# Mutating a minibinder against a PIN family toxin

The target is a putative toxin-antitoxin system toxin component of the PIN family, from the Terrabacteria group.

Target sequence: MRVVVDTNVWISGLIVRESPPGLIVSAVRQRRIEVVGSWQLATELAAVLPRPKLRCYEISAEDIRELLVLVGCDLPDVDVDVELHDPRDAPVVAAAIAGRAEAIVTGDRDLLEDEELRAWLTARGMEVISPAELLKQLSV

Starting binder: EIKFTINGLDASYRYIRDAEDGKMVIEYTFKDKEGREYTLDVLIPKEYSEEDIEKSLEITTMLILVHKVSPDEKLTIVIQ

The predicted pose of the binder on its target:
């Protein structure tokens, strides 16, 4: 299964290993999930990880490096031809289109509950799912 | 100009100017193990301490090196 993983899912997965995001990180490491990324998503991750509020979780340099390798690739930018409630979600949607992902994995309620965006993605063979929903699909 | 070391690599940054949204522009320079010099602009929150800045630059350096970005690439990184 080819998925784009939202930045906050990656961060949560490195912090709380036994959570749904943490189990997704494990599944990616076991190559049970194929990750679609982009330069934009890799730079977003690199921009967020240094935040002082994350310092107390002591995310290892090796975990950070591995994640930057996983989420970074040189894909062309694509225009998102749909109105987004949050323009900061454009990189995730663009990566899903450019990389031909089957799903966007996010815990963001704005994405999960955006009926117009979900209909637009469904027409293109893509779904928006939570980390818990992705794990249910993998258990089959 | 503030000089420091990232994972054994020589590095430095200097303040250039204030930017929008509570950020400042710094010019970041580092050398890789082969002596290739990289220079880029980094937009970083003004309230970041030296420790926060260096952590941000450490992660930025990882991004550049793991993706083998060319030293000649004109690159701007925005820290959030």
């Amino acid at each position: 299964m080819r998925v784009v993983v939202d930045t906050n899912v990656w961060i949560s997965g490195l912090i709380v290993r036994e959570s749904p995001p943490g189990l997704i990180v494990s599944a990616v490491r076991q190559r049970r999930i194929e990750v679609v990324g982009s330069w934009q998503l890799a730079t977003e991750l690199a921009a967020v990880l240094p935040r002082p509020k994350l310092r107390c979780y002591e995310i290892s340099a090796e975990d950070i490096r591995e994640l930057l390798v996983l989420v970074g690739c040189d894909l062309p930018d694509v225009d998102v031809d749909v109105e987004l409630h949050d323009p900061r979600d454009a990189p995730v949607v663009a990566a899903a289109i450019a990389g031909r992902a089957e799903a966007i994995v996010t815990g963001d309620r704005d994405l999960l509950e955006d009926e117009e965006l979900r209909a637009w993605l469904t027409a293109r063979g893509m779904e928006v799912i939570s980390p818990a929903e992705l794990l249910k699909q993998l258990s089959v | 100009e503030i000089k420091f070391t990232i994972n054994g690599l020589d590095a430095s940054y200097r303040y250039i100017r204030d930017a929008e949204d509570g950020k400042m522009v710094i010019e970041y320079t580092f050398k890789d193990k082969e002596g290739r010099e990289y220079t880029l602009d980094v937009l970083i929150p003004k309230e970041y301490s030296e420790e926060d800045i260096e952590k941000s630059l450490e992660i930025t350096t990882m991004l550049i090196l793991v993706h083998k970005v060319s030293p000649d690439e004109k690159l701007t990184i925005v820290i959030q």

All structures and binding effects here are computed estimates that experiments would still need to confirm.

## Step 1: V78W

Problem: What consequence is V78W predicted to have for binding to the target?

Solution: Predicted binding becomes much weaker. V78, on the binder's fifth strand, only grazes the target's A47, and with the bulkier tryptophan the complex cannot be modelled reliably. So marginal a contact does not explain the drop, and we keep the starting design.

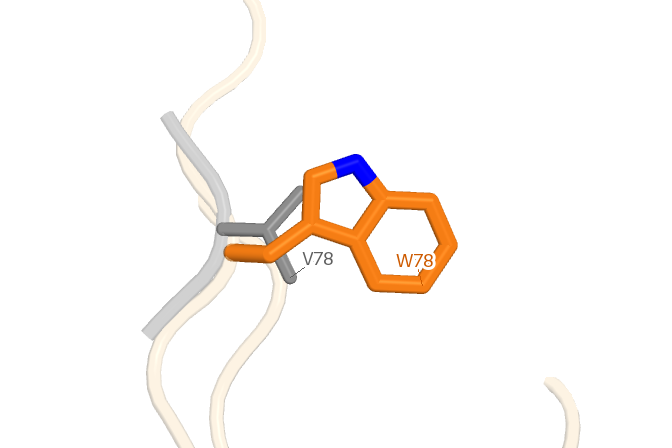
Close-up of V78W, with the old side chain gray and the new one orange; target residues, blue in these views, are too distant to appear. These views use one predicted model apiece and draw its polar contacts as dashes; the text goes by what most predictions agree on, which may be fewer bonds.

## Step 2: D52Q+I59Y+L75F

Problem: Is D52Q+I59Y+L75F expected to improve or spoil binding?

Solution: It is expected to spoil it badly. On the binder's helix, D52 touches the target's P52 and forms a salt bridge with its R55, while I59 nestles against the target's A46, L49, P50 and I64. The binder's strand residue L75 meets target W39. The variant finds no dependable binding position. Lost charge or crowding by the new rings could be responsible, but the effects cannot be separated.

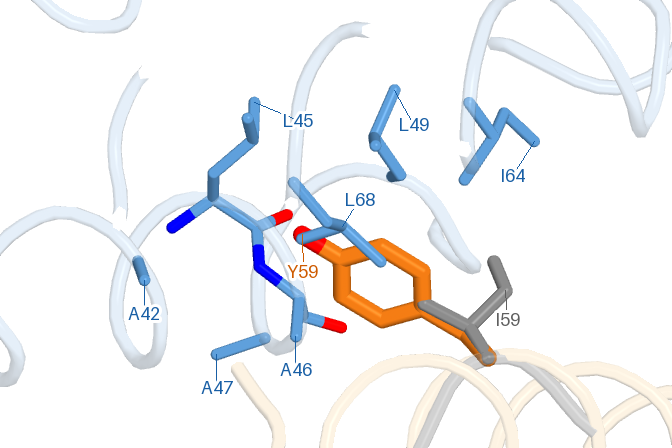
I59Y laid onto the earlier design's pose, among target A42, L45, A46, A47, L49, I64 and L68.

## Step 3: I2T+T60V

Problem: What does I2T+T60V do to predicted affinity?

Solution: It lowers it sharply. Neither I2, on the binder's first strand, nor T60, on its helix, touches the target consistently, yet the variant's placement becomes uncertain. The contacts offer no explanation, though swapping polar and nonpolar side chains might disturb the binder's own fold.

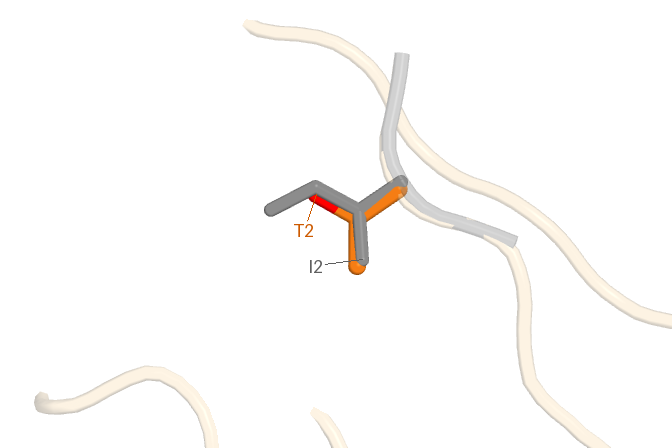
I2T laid onto the earlier design's pose, with no target residue near enough to draw.

## Step 4: K55Y

Problem: How does K55Y affect modelled binding?

Solution: Modelled binding becomes stronger. Lysine and tyrosine at this position on the binder's helix both lie against the target's P50 and R55. The gain probably comes from a better match: an aromatic ring offers a broad face to proline and arginine, and it removes a positive charge beside the positive arginine. The K55Y variant becomes the best design so far.

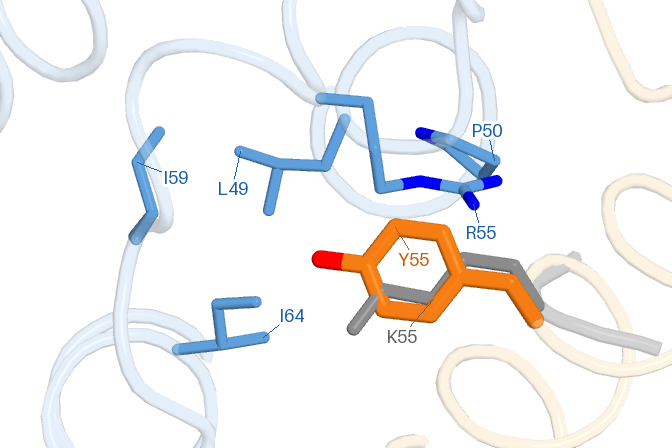
K55Y beside target L49, P50, R55, I59 and I64.

## Step 5: Y48V+L63H

Problem: Does Y48V+L63H tend to help or harm predicted binding?

Solution: It harms it greatly. The binder's loop residue Y48 rests on target P52, a contact that valine loses. On the binder's helix, H63 keeps leucine's contacts with target W39, A42, T43, A46 and L68 and adds a hydrogen bond to T43. The binder's H67 also gains contact with target L68. These additions evidently fall short, perhaps because the ring at 48 is gone or because polar histidine suits a mostly nonpolar patch poorly.

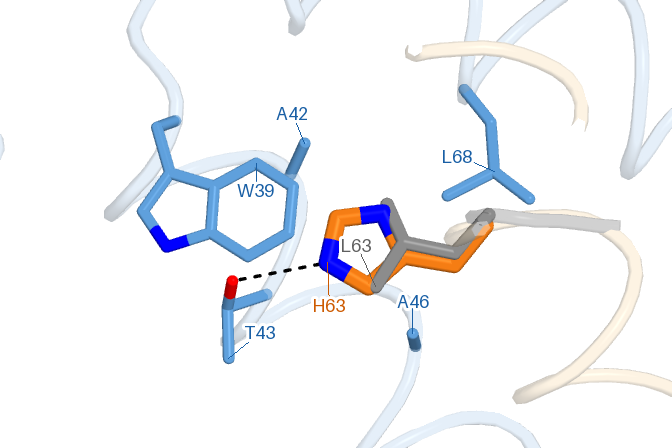
L63H among target W39, A42, T43, A46 and L68.

## Step 6: E51L+V78W

Problem: What happens to computed affinity with E51L+V78W?

Solution: It stays about the same. E51, on the binder's helix, forms a salt bridge with target R55, which leucine merely brushes. W78 grazes target A47, as valine does. This salt bridge looks dispensable, although the mutations could offset each other. Tryptophan at 78 is also tolerated here, unlike in step 1, so it is not simply too big. Neither mutation is kept.

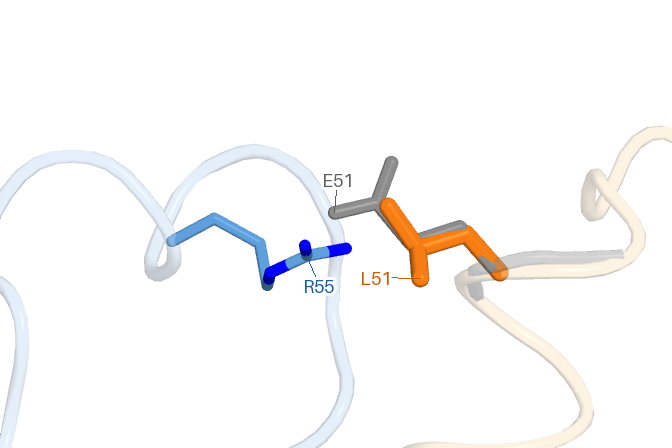
E51L next to target R55.

## Step 7: Y48E+E58D

Problem: What is the predicted consequence of Y48E+E58D for binding?

Solution: Predicted binding becomes much weaker. Glutamate at binder position 48 loses tyrosine's contact with target P52, while helix position 58 makes no lasting contact with either acid. The binder's I59 also loses target I64, and its M62 loses target A61. As in step 5, removing the ring from the proline is a plausible cause, but a second mutation clouds the comparison.

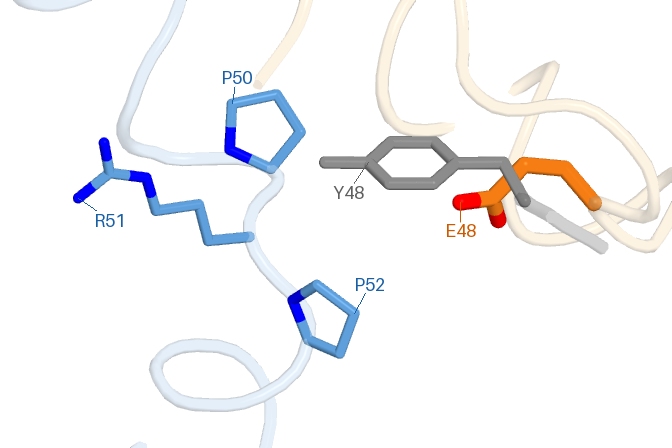
Y48E near target P50, R51 and P52.

## Step 8: D52Y

Problem: Should we expect D52Y to improve or spoil binding?

Solution: We should expect it to spoil it. The binder's D52 touches target P52 and pairs with the charge on target R55. Tyrosine touches both but cannot form the salt bridge. That suggests the negative charge matters at 52, even though a ring serves well one helical turn away at 55.

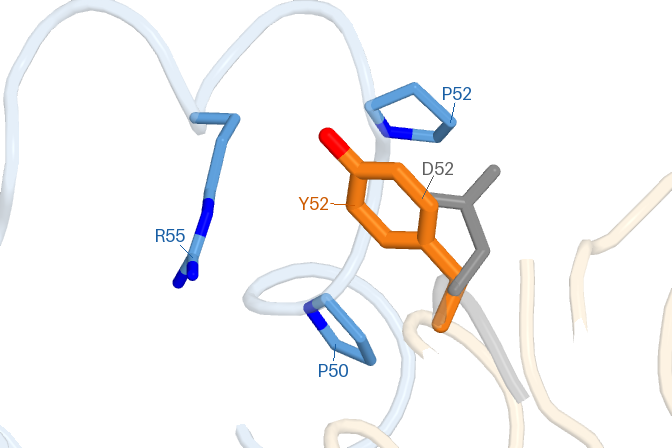
D52Y with target P50, P52 and R55.

## Step 9: L63Y

Problem: Where does L63Y take predicted affinity?

Solution: It takes it far lower. The binder's L63 fits among target W39, A42, T43, A46 and L68. Tyrosine hydrogen-bonds to T43 but loses L68, and the binder's L75 comes away from target W39. The larger, more polar side chain probably fits this patch less well, and the hydrogen bond does not compensate.

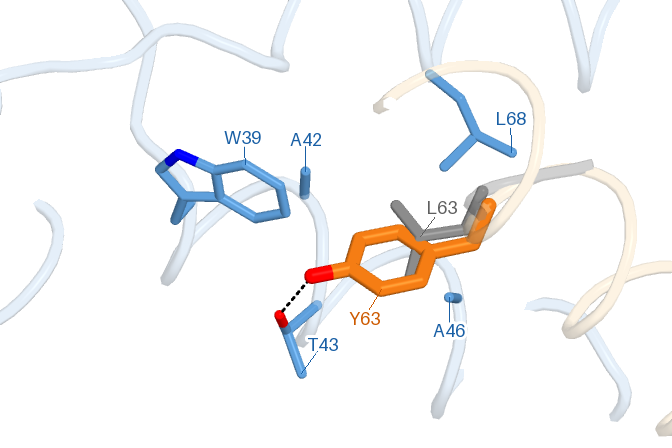
L63Y against target W39, A42, T43, A46 and L68.

## Step 10: Y55L+I59V

Problem: What effect does Y55L+I59V have on modelled binding?

Solution: Modelled binding weakens greatly. Both mutations shrink side chains on the binder's helix. L55 keeps target P50 but no longer reaches R55, and V59 keeps target A46, P50 and I64 but loses L49. Thinner packing is the likely cost, though we cannot apportion it between them.

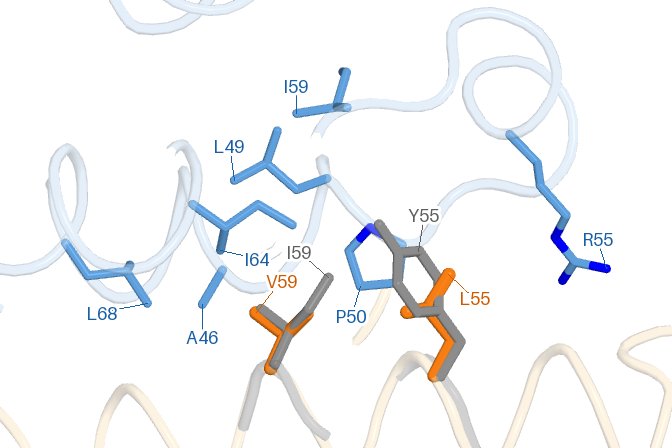
Y55L and I59V with target A46, L49, P50, R55, I59, I64 and L68.

## Step 11: Y48A+Y55G

Problem: Is predicted binding better or worse with Y48A+Y55G?

Solution: It is far worse. The pair strips away the binder's rings that cover target P52, P50 and R55, and no reliable complex emerges. Alanine and glycine offer little surface in their place, and glycine may also loosen the helix.

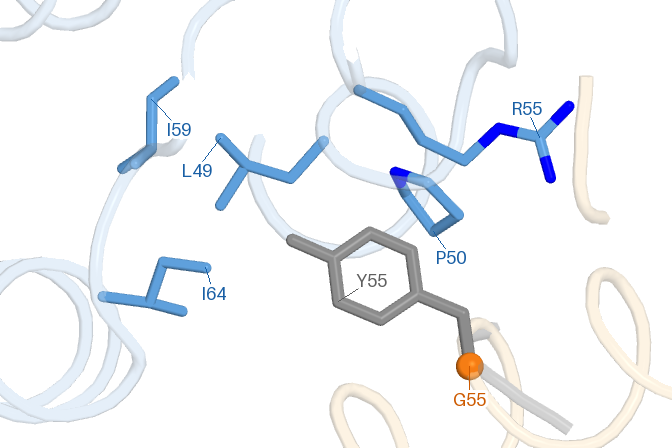
Y55G near target L49, P50, R55, I59 and I64.

## Step 12: E51D+H67N+E73K

Problem: What does E51D+H67N+E73K do to expected affinity?

Solution: It raises it. The binder's shorter D51 gives up the salt bridge and only skims target R55. Near the end of the binder's helix, H67 touches target W39 and G72 and hydrogen-bonds to the backbone of L68, while N67 retains only W39. Loop position 73 stays clear of the target throughout.

The binder's V66 gains contact with target L68, so a smaller residue at 67 may let the helix settle more closely. No single mutation can be credited, and all three join the best design so far.

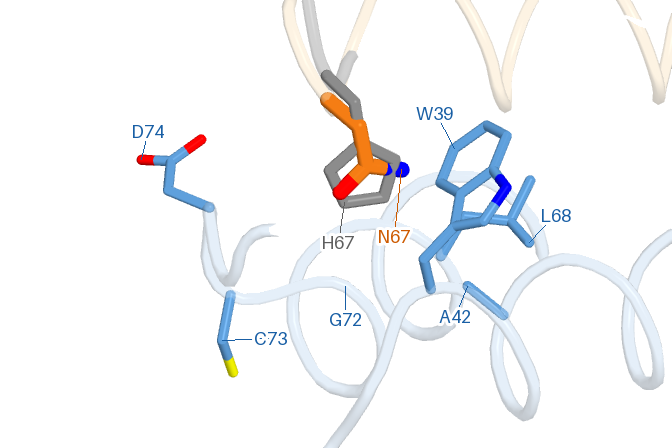
H67N with target W39, A42, L68, G72, C73 and D74.

## Step 13: E47S

Problem: What follows for predicted binding from E47S?

Solution: Predicted binding is essentially unchanged. Neither glutamate nor serine in this binder loop holds a contact with the target. Elsewhere, the binder's I79 loses its packing against target P50, and its Q80 against target A47, at little apparent cost. We keep E47.

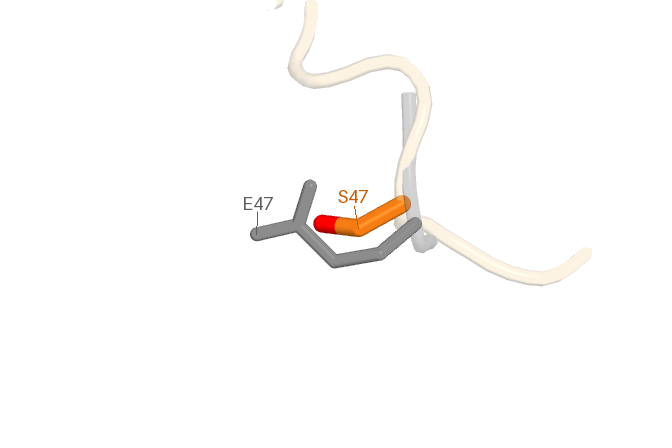
E47S, with no target residue close enough to show.

## Step 14: L63Y

Problem: On the updated design, is L63Y expected to help or hurt binding?

Solution: It is again expected to hurt it badly. This time the binder's Y63 retains all of leucine's partners, including target L68, and hydrogen-bonds to target T43. The binder's M62 gains target L68, while its I59 loses target I64. Losing L68 therefore cannot be the whole story in step 9. In both backgrounds a neighboring contact suffers, suggesting that the ring disturbs the surrounding fit.

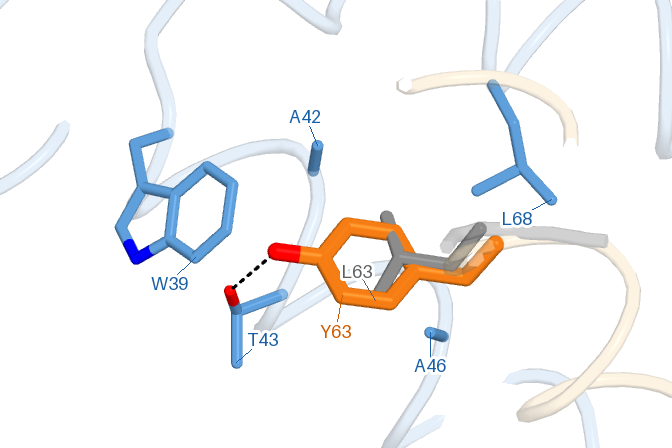
L63Y surrounded by target W39, A42, T43, A46 and L68.

## Step 15: I59L

Problem: How does computed affinity respond to I59L?

Solution: It falls. Leucine at binder position 59 keeps target L49, P50 and I64 but loses A46. The binder's M62 picks up target L68, while its I79 loses target P50. Since leucine and isoleucine are equally large and both nonpolar, the site appears sensitive to where the side chain branches.

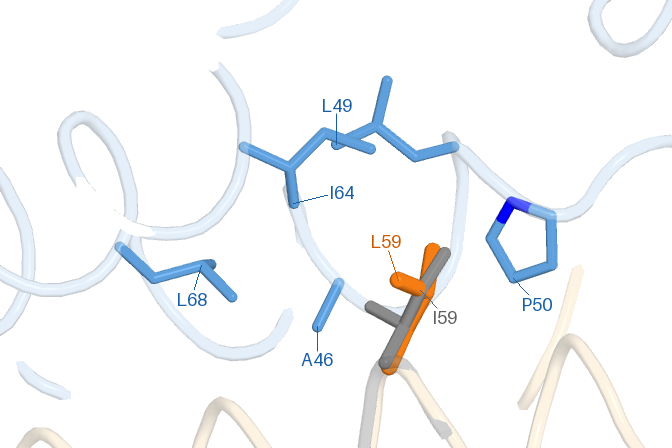
I59L among target A46, L49, P50, I64 and L68.

## Step 16: E1G+M24I

Problem: What consequence does E1G+M24I have for modelled binding?

Solution: Modelled binding becomes stronger. Neither the binder's first residue nor position 24, on its third strand, engages the target before or after. The binder's N67 gains a hydrogen bond to the backbone of target C73, while its Q80 loses one to target R51. The effect is presumably indirect, perhaps through isoleucine's preference for strands, but neither mutation is tested alone. Both enter the best design so far.

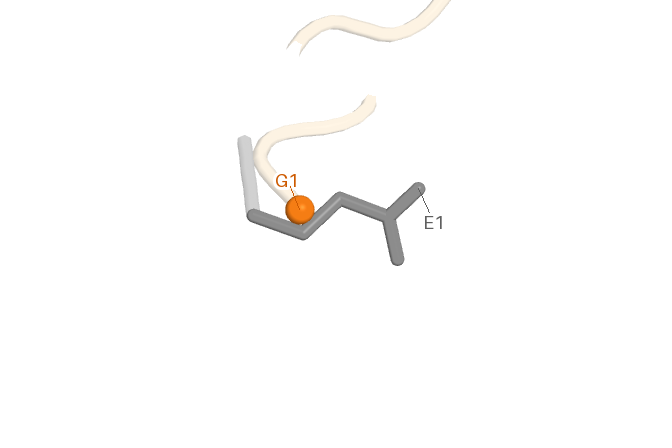
E1G, too far from the target for any of its residues to be drawn.

## Step 17: D52R+L63P

Problem: Is D52R+L63P predicted to improve or spoil binding?

Solution: It is predicted to spoil it severely, leaving no trustworthy arrangement of the complex. Arginine replaces the binder's salt bridge to target R55 with a like charge. Proline removes the leucine from the patch around target W39 and tends to break helices. Either could be enough.

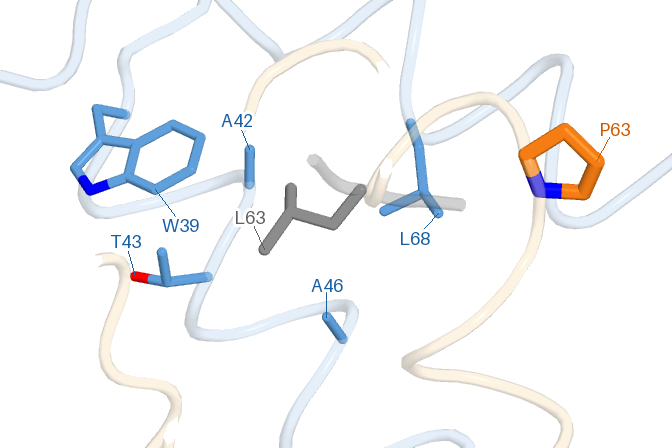
L63P laid onto the earlier design's pose, by target W39, A42, T43, A46 and L68.

## Step 18: M62W+V69Y+Q80K

Problem: What does M62W+V69Y+Q80K do to predicted affinity?

Solution: It lowers it. On the binder's helix, W62 adds target A61 to methionine's contacts with I64 and R65. In the following loop, Y69 keeps target W39 but loses P76. At the binder's tip, K80 preserves the packing and backbone hydrogen bond with target A47 and adds a hydrogen bond from its backbone to target R51.

However, the binder's V66 loses target R65, and its N67 loses the bond to target C73. The bulky rings may displace this end of the helix, though the cause is not isolated.

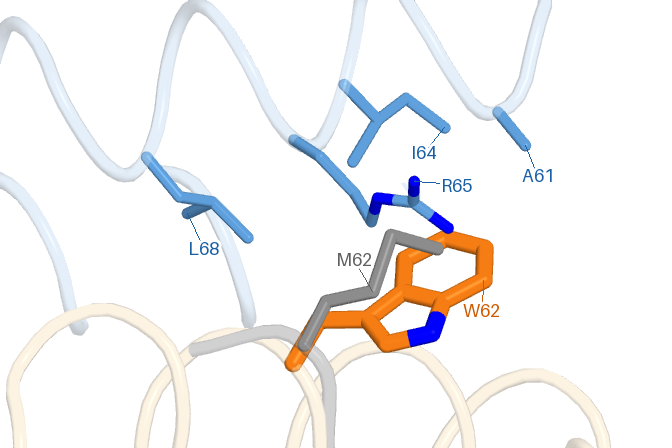
M62W beside target A61, I64, R65 and L68.

## Step 19: I59N+K68E

Problem: How does predicted binding change with I59N+K68E?

Solution: Predicted binding becomes much weaker, and the binder has no well-defined position. Asparagine puts a polar amide where the binder's I59 meets the nonpolar target residues A46, L49, P50 and I64. Glutamate reverses the charge of the binder's loop residue K68, which just brushes the acidic target D74. Both changes look unfavorable, and their shares are unknown.

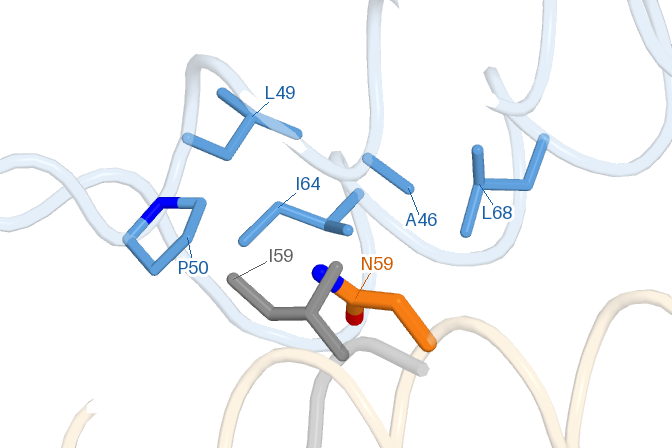
I59N with target A46, L49, P50, I64 and L68.

## The resulting design

The best design overall comes from step 16 and carries E1G+M24I+E51D+K55Y+H67N+E73K. It is predicted to bind far better than the starting design, with a confidently modelled interface.

Final binder: GIKFTINGLDASYRYIRDAEDGKIVIEYTFKDKEGREYTLDVLIPKEYSEDDIEYSLEITTMLILVNKVSPDKKLTIVIQ

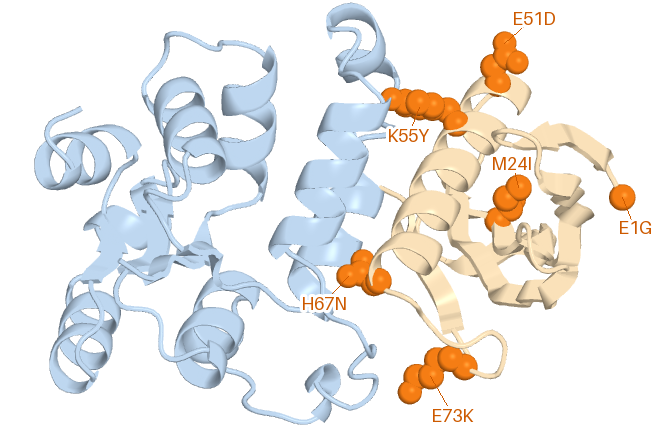
The whole final complex, with the target pale blue, the binder pale orange and the side chains that differ from the start as orange spheres.

## What this target wants from a binder

The predictions favor a helix with a closely fitted nonpolar center. Binder position 59 does best with isoleucine, against target A46, L49, P50 and I64, and position 63 with leucine, against target W39, A42, T43, A46 and L68. Even leucine at 59 lowers predicted affinity, and a hydrogen bond to target T43 never rescues a ring at 63.

Around the target's P50, P52 and R55, the predictions favor tyrosine at binder position 55 and aspartate at 52. Tyrosine at 48 also looks worth keeping, though it is only ever changed alongside other residues. The salt bridge from binder position 51 appears optional.

Farther along, the favored design uses M62 and V66 against the target helix carrying R65, a compact N67 that bonds to the backbone of target C73, and V69 and L75 on target W39. The binder's S56 and I79 help cover target P50, and its Q80 meets target A47.

The predictions argue against polar or bulky residues at binder positions 59 and 63, losing the negative charge at 52, trimming the tyrosines, and putting proline or glycine into the helix. Mutations away from the interface also deserve care, since they move predicted binding in both directions.